# Substitutions in a minibinder against ribosomal RNA small subunit methyltransferase A

The target was ribosomal RNA small subunit methyltransferase A from Alphaproteobacteria, possibly a single domain of it. Its site consisted mostly of loops rich in prolines and other hydrophobic residues, with some charged side chains nearby.

Target sequence: MRKPKEVSAIAPSSAAVARMMTDGVETVEGPILEIGPGTGSFTKVLLERGIAPERLILMELNARFCEELRQRFPGVRVLNQPAQQIGSIGVENLGCVISGVPVLARPQIQREVVGNAFKVMAPDGVFVQITYSPNAPIPEDVQAEMGITARKRGTVWANLPPARVFEFRSRPN

Starting binder, 71 residues: EPRPLSEEEIEEVLRRGREELEKTESPEDIEWFIEFLRANLKDAREEGVYIEDPAAFLRAFIEWFRALKAQ

Backbone model:
Amino acid sequence: MRKPKEVSAIAPSSAAVARMMTDGVETVEGPILEIGPGTGSFTKVLLERGIAPERLILMELNARFCEELRQRFPGVRVLNQPAQQIGSIGVENLGCVISGVPVLARPQIQREVVGNAFKVMAPDGVFVQITYSPNAPIPEDVQAEMGITARKRGTVWANLPPARVFEFRSRPN
Amino acid sequence: EPRPLSEEEIEEVLRRGREELEKTESPEDIEWFIEFLRANLKDAREEGVYIEDPAAFLRAFIEWFRALKAQ
């Protein structure tokens, strides 16, 4: 198990978060959507892992970041739209959603985004979420209502607060 | 040899955090913060995580909490 290298390594490490968030992405088929890419640190890792730019869709609320992302990542589709609209952007069978927006303060928005994402997700698609709580960001009873399950990928202890990465998938059956 | 914080050390970190926040924060916000910090410290202990400087760890959590509230 990876442990922070003592407290001396508690400074945030976006590289470690990016690696965990994008783990296994190269085996995913279909479109890949990133929510809240900001300046594109996860976007860069997705491309470095070999994802063709035309498979990537970025949803970013900040118009300046959208403009910067379009210039930095040619071929990547950038939508200046709120993540709640994920079911209305004309994309189906999403293989992966990467959400870089921590959600501790806004649980109802996250439930709406995740719920809408699973309306357009491929059956084996995965929604990957960063959070700062040890617990899954959607309670188990709400997961059951949505028809999804959650699994913790791990914790990046080099972050402060420690960053957790959870994945949601459709329930089997 | 590095080792996780003991239960006693965890309770000391929580006590210091409560004392600091009582100067400026409401009781409801303090209770939320303490339970959030407790959950993180317990998770670190369960995962065998070593925290070399608990005071710096606490300070960073308090700074994060204050930034979150300012949004």
């Amino acid at each position: 198990m990876r442990k922070p290298k003592e407290v001396s390594a508690i400074a945030p490490s976006s590289a470690a978060v990016a690696r965990m968030m994008t783990d296994g992405v190269e085996t995913v088929e279909g479109p890949i959507l990133e929510i809240g890419p900001g300046t594109g640190s996860f976007t860069k890792v997705l491309l470095e892992r070999g994802i063709a730019p035309e498979r990537l869709i970025l949803m970013e609320l900040n118009a300046r970041f959208c403009e910067e992302l379009r210039q930095r990542f040619p071929g990547v589709r950038v939508l200046n739209q709120p993540a709640q609209q994920i079911g209305s952007i004309g994309v189906e069978n999403l293989g992966c959603v990467i959400s870089g927006v921590p959600v501790l303060a806004r649980p109802q928005i996250q439930r709406e985004v995740v719920g809408n994402a699973f309306k357009v997700m491929a059956p084996d698609g995965v929604f990957v979420q960063i959070t700062y709580s040890p617990n899954a960001p959607i309670p188990e009873d709400v997961q059951a209502e949505m028809g999804i399950t959650a699994r913790k990928r791990g914790t990046v202890w080099a972050n402060l607060p420690p960053a957790r990465v959870f994945e949601f998938r459709s329930r089997p059956n | 040899e590095p080792r996780p914080l003991s239960e006693e050390e965890i309770e000391e970190v929580l006590r210091r955090g409560r004392e600091e926040l009582e100067k400026t924060e409401s009781p409801e916000d303090i209770e939320w913060f303490i339970e959030f910090l407790r959950a993180n410290l317990k998770d670190a202990r369960e995962e065998g995580v070593y925290i070399e400087d608990p005071a710096a760890f606490l300070r960073a959590f308090i700074e994060w909490f204050r930034a979150l509230k300012a949004q």

Initially, binder helix 2 lay against target Leu104, Tyr132, Pro134 and Trp157, forming salt bridges with Lys152 and Arg164. Helix 3 covered target Leu104, Leu160, Pro161 and Pro162. All structures and outcomes here were computed, not measured in an experiment. Each candidate was made from, and compared with, the baseline, meaning the best design up to that point.

## F61H

F61H, in helix 3, was predicted to strengthen binding and entered the baseline. Phenylalanine had touched target Leu160, Pro161 and Pro162, whereas histidine kept only Pro161. The binder shifted, bringing its Asn40, Phe57 and Trp64 against target Pro162, Trp157 and Tyr132, respectively, while its Asp43 left target Pro134. The smaller ring may have let its neighbours settle better.

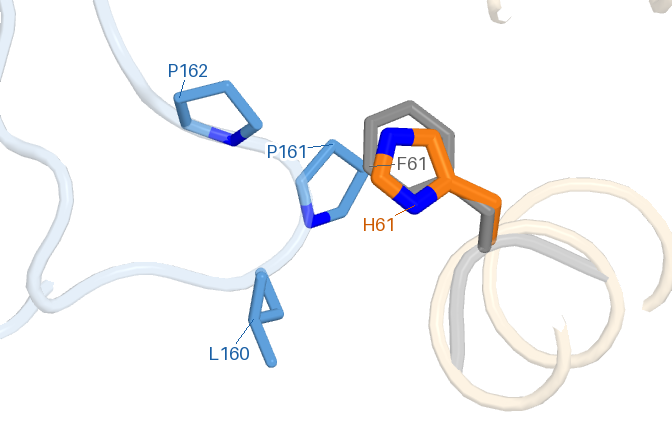
F61H beside target Leu160, Pro161 and Pro162, with the old side chain gray, the new one orange and target residues blue. Here and below, any dashes link polar atoms that lie close in one sampled model; some don't hold up in repeat predictions, and the text doesn't count them.

## E28D, A44G, E47R and V49I

Together, E28D, A44G, E47R and V49I greatly reduced predicted binding and were discarded. No reliable binding arrangement emerged. Binder Glu28 had lacked steady contacts, but Ala44, Glu47 and Val49 had all met target Trp157. Disturbing that cluster, or replacing the salt bridge to target Lys152 with like charges, could explain the loss.

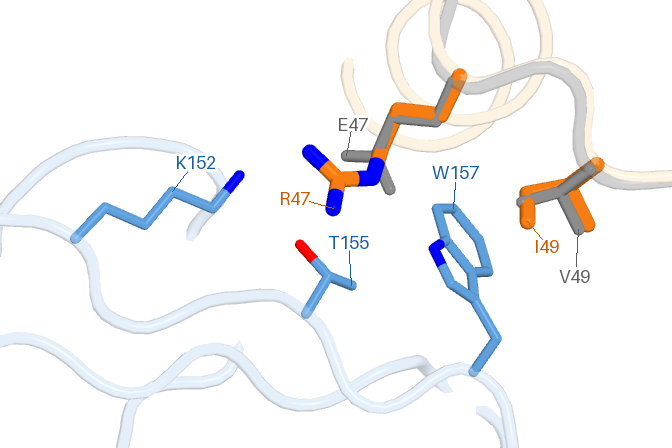
E47R and V49I overlaid on the earlier pose, with target Lys152, Thr155 and Trp157.

## E47H

The helix 2 substitution E47H was predicted to be helpful and was kept. Histidine still rested on target Trp157, but gave up glutamate's salt bridge to Lys152 and hydrogen bonds to Thr155 and Trp157. As the binder moved, its Asn40 traded contact with target Pro162 for a hydrogen bond to the Tyr132 backbone, and its Asp43 regained target Pro134. Ring packing and the new fit apparently outweighed the lost polar bonds.

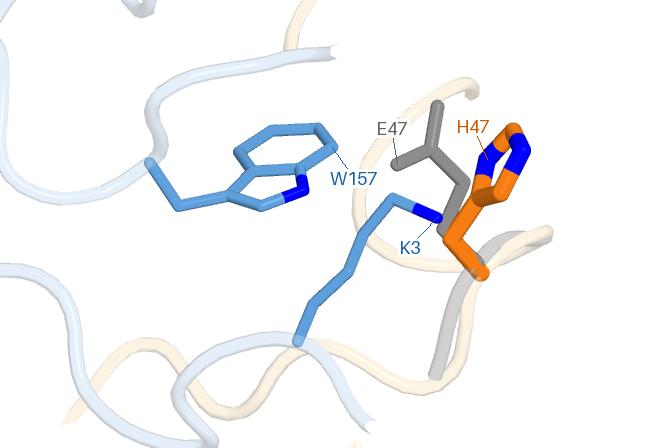
E47H with target Lys3 and Trp157.

## A56P

Predicted binding was essentially unchanged by A56P, so the baseline stood. Proline reached target Ala9 from helix 3, where alanine had no steady partner, but the added contact brought no evident benefit.

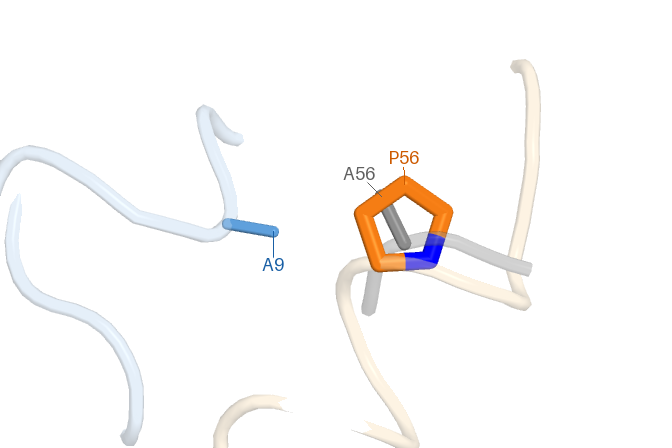
A56P with target Ala9.

## E52R, F57I, A60F and H61V

The candidate with E52R, F57I, A60F and H61V was predicted to bind much worse and was dropped. In the binder's loop, Arg52 turned a like-charge encounter with target Glu6 into a salt bridge. In helix 3, however, although Ile57 retained target Leu160, Phe60 and Val61 only grazed the surface, and Trp64 lost target Pro161. Poorer hydrophobic packing probably cost more than the charge pair supplied.

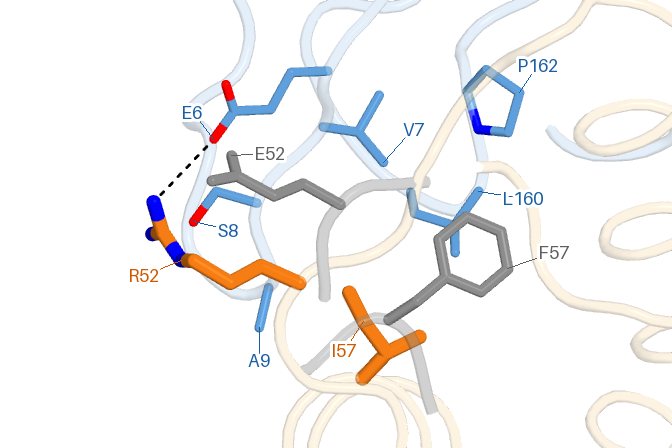
F57I and E52R with target residues including Glu6, Val7, Leu160 and Pro162.

## F36L, Y50S, A56W and A60Y

Combining F36L, Y50S, A56W and A60Y was predicted to be very harmful, and none was kept. The binder could no longer be placed with confidence. Its Phe36 had covered target Leu104, Tyr132 and Pro161, and its Ala60 had fitted against target Leu160. Removing that ring while crowding helix 3 with bulky ones may have spoiled the fit.

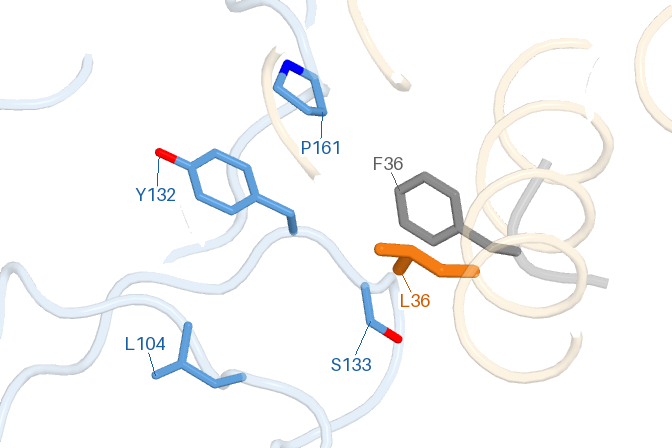
F36L with target Leu104, Tyr132, Ser133 and Pro161.

## Y50L

Y50L was predicted to be harmless, but offered no gain and was not adopted. The loop tyrosine had only brushed target Glu6, and leucine found no lasting partner, suggesting that this ring contributed little.

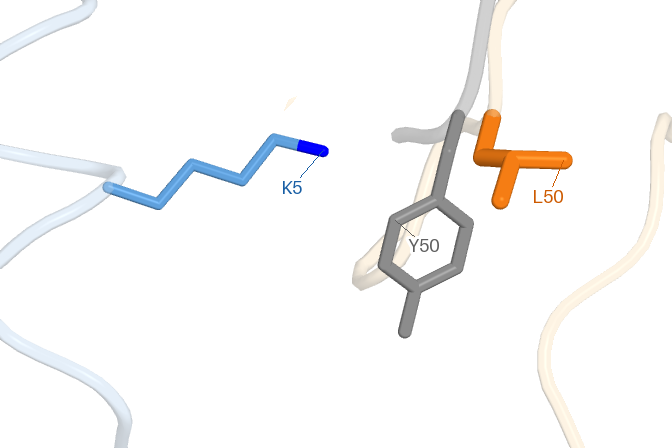
Y50L with target Lys5.

## P2K and K42Q

With P2K and K42Q, predicted binding was improved, and both joined the baseline. Neither position, in the opening loop and helix 2 respectively, touched the target steadily before or after. The binder shifted, but the contacts did not explain the gain.

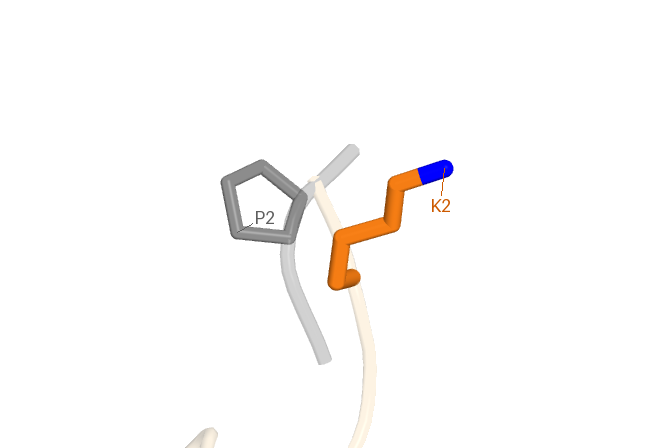
P2K, with no target residue near enough to draw.

## W32I, N40L, H47M and F57L

W32I, N40L, H47M and F57L were predicted to weaken binding sharply and were rejected. No dependable complex was modelled. Three binder rings disappeared: Trp32 from target Leu104, His47 from target Trp157, and Phe57 from target Leu160 and Pro162. Leucine also could not reproduce binder Asn40's hydrogen bonds to target Arg164 and the Tyr132 backbone. Any of these losses could have mattered.

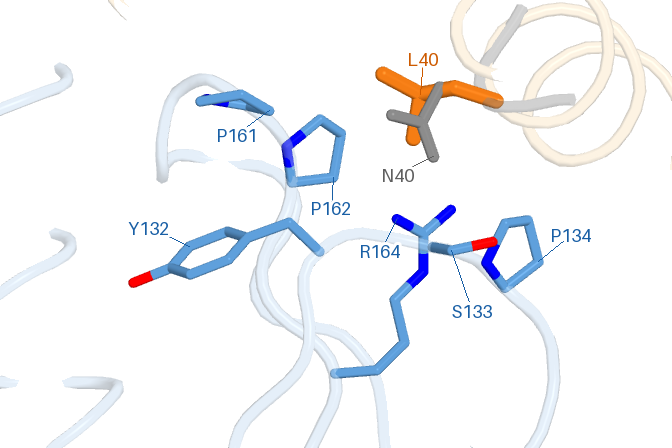
N40L overlaid on the earlier pose, with target residues including Tyr132, Pro134 and Arg164.

## A44K

On its own, A44K greatly reduced predicted binding, so alanine stayed. Its methyl group had sat against target Trp157 from helix 2, whereas the lysine candidate had no convincing placement. A long, charged side chain probably could not fit so close to the indole ring.

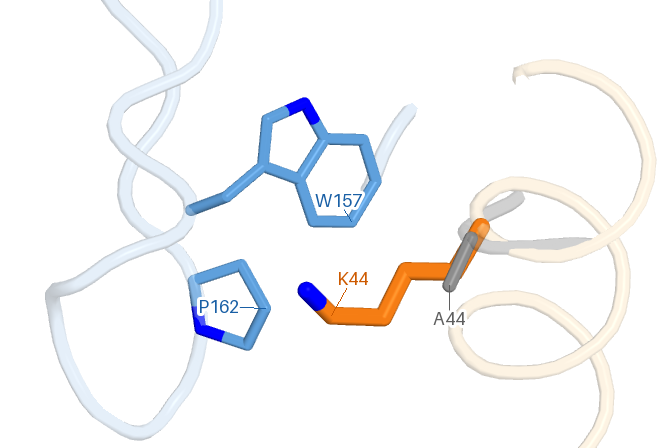
A44K overlaid on the earlier pose, with target Trp157 and Pro162.

## A56L and L68R

The helix 3 pair A56L and L68R left predicted binding about the same, and the baseline was retained. In a shifted arrangement, position 56 exchanged a faint contact with target Glu6 for one with Leu160. Binder Arg68 only skimmed target Ala105, where leucine had packed.

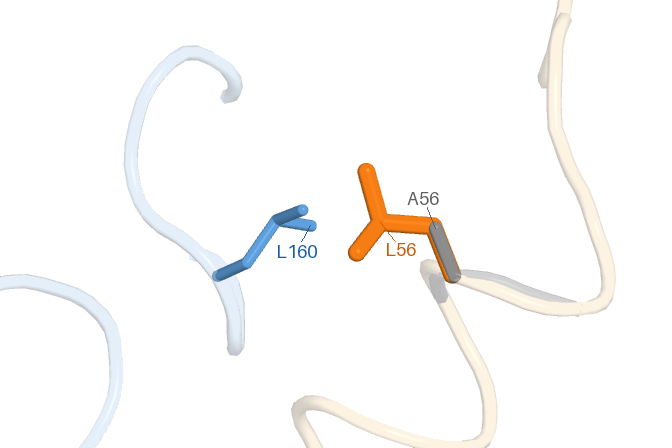
A56L with target Leu160.

## F57L and L68K

F57L with L68K was predicted to be strongly harmful and was set aside. Binder Leu57 kept target Leu160 but lost Pro162, and binder Lys68 lost target Ala105. A new salt bridge from binder Lys2 to target Glu6 apparently could not offset the thinner packing along helix 3.

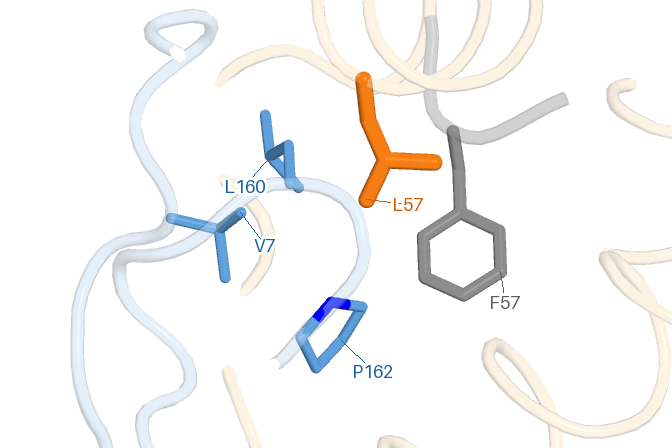
F57L with target Val7, Leu160 and Pro162.

## E52P, A56L, W64V and L68R

The candidate carrying E52P, A56L, W64V and L68R was predicted to bind better and became the baseline. Binder Pro52 gave up a salt bridge to target Lys5, and the smaller Val64 kept target Tyr132 and Pro161 but released Leu104, which binder Arg68 lightly touched. The binder repositioned, seating its Leu56 on target Ala9 and Leu160 and its Ala60 on target Pro161. Since A56L and L68R had been neutral as a pair, the gain probably required E52P, W64V or both, perhaps in concert with that pair.

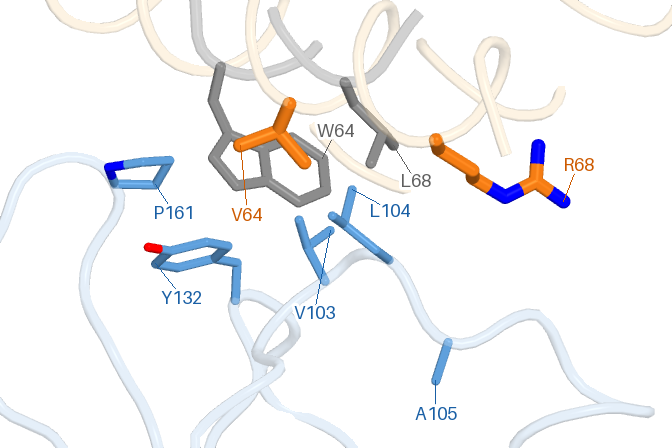
W64V and L68R with target Val103, Leu104, Ala105, Tyr132 and Pro161.

## L56Q, F57Y, H61Y and A67P

After L56Q, F57Y, H61Y and A67P, predicted binding was reduced, and the baseline held. Binder positions 56 and 57 kept their partners, Tyr61 added target Pro162, and position 67 stayed out of steady contact, so the contacts offered no clear explanation. Polar groups against a hydrophobic patch, or proline straining helix 3, were possible causes.

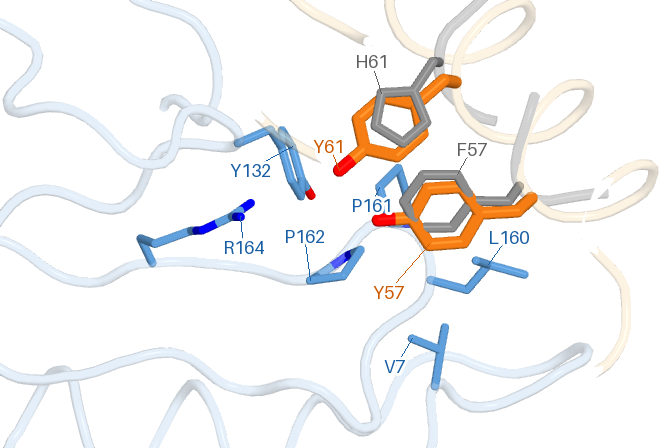
F57Y and H61Y with target residues including Val7, Leu160, Pro161 and Pro162.

## F57K

F57K was predicted to weaken binding greatly and was discarded. Phenylalanine had spanned target Val7, Leu160 and Pro162, while lysine reached only Leu160. This lone substitution suggested that the patch needed a broad nonpolar surface and tolerated charge poorly.

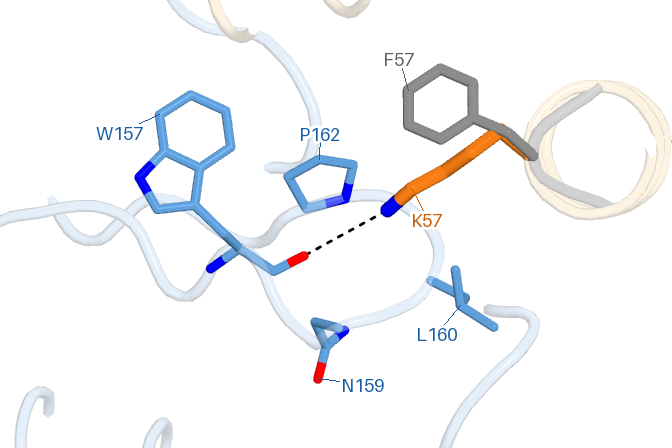
F57K with target Trp157, Asn159, Leu160 and Pro162.

## E35N

E35N was predicted to be neutral and was not carried forward. Neither side chain at this helix 2 position engaged the target steadily, consistent with the charge being dispensable.

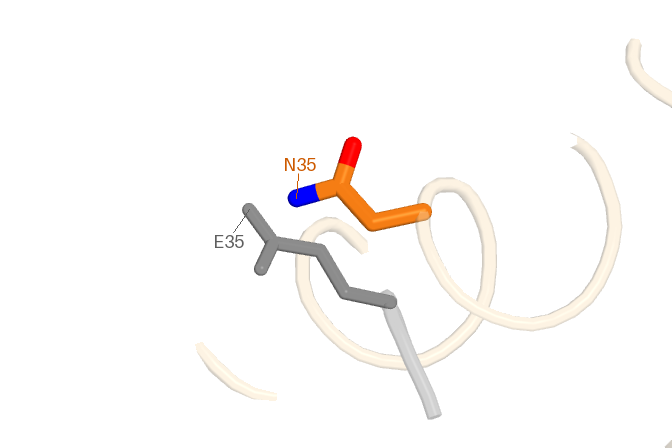
E35N, with no target residue near enough to draw.

## E7P, E12A, I34V and R68D

Together, E7P, E12A, I34V and R68D were predicted to strengthen binding and were kept. The first three, in helices 1 and 2, had no steady target contacts. Where arginine had only grazed target Leu104, binder Asp68 packed against it and hydrogen-bonded to the backbone of target Leu104 and Ala105. A short carboxylate suits exposed backbone amides, making R68D a plausible contributor, though it was never tested alone. Binder Trp32, Phe36 and Pro52 also gained packing with target Ala105, Ser133 and Ala9, respectively, while binder Phe57 left target Leu160.

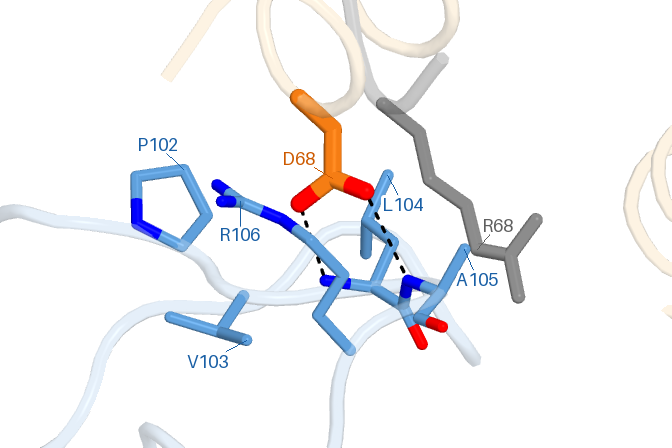
R68D with target Pro102, Val103, Leu104, Ala105 and Arg106.

## The final design and what the target favored

This last candidate was the best overall, with a confidently modelled interface and far better predicted binding than the start. It carried P2K, E7P, E12A, I34V, K42Q, E47H, E52P, A56L, F61H, W64V and L68D.

Final sequence: EKRPLSPEEIEAVLRRGREELEKTESPEDIEWFVEFLRANLQDAREHGVYIPDPALFLRAHIEVFRADKAQ

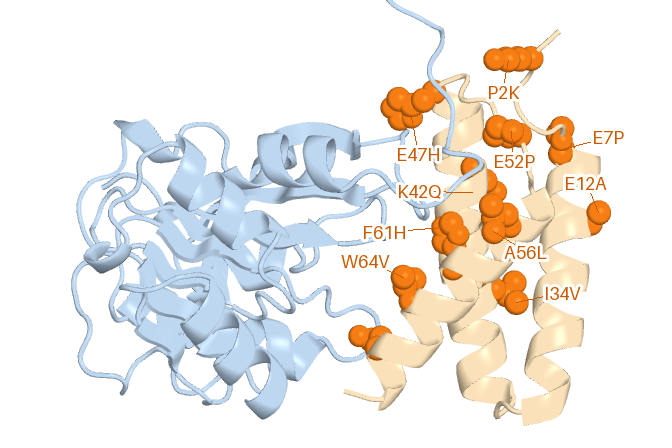
The final complex, with the target pale blue, the binder pale orange and side chains that differ from the start as orange spheres.

The predictions favored two helices fitted closely against the target's hydrophobic loops. The clearest preferences, each supported by a single substitution, were a small binder Ala44 and a His47 ring against target Trp157, a nonpolar aromatic binder Phe57 against target Val7 and Pro162, and a compact binder His61 on target Pro161.

Grouped substitutions gave less direct support for aromatic binder Trp32 and Phe36 near target Leu104, and for aliphatic binder Leu56, Ala60 and Val64 along target Leu160 and Pro161. Binder Asn40 and Asp68 provided short polar links to the target backbone. In the final model, binder Lys2 and Asp43 also paired with target Glu6 and Arg164, and binder Tyr50 bonded backbone to backbone with target Lys5 and Val7.

The predictions argued against lysine at binder positions 44 and 57, and every candidate that replaced Phe57 or enlarged Ala60 fared worse. They generally favored preserving snug packing over gaining a salt bridge at its expense.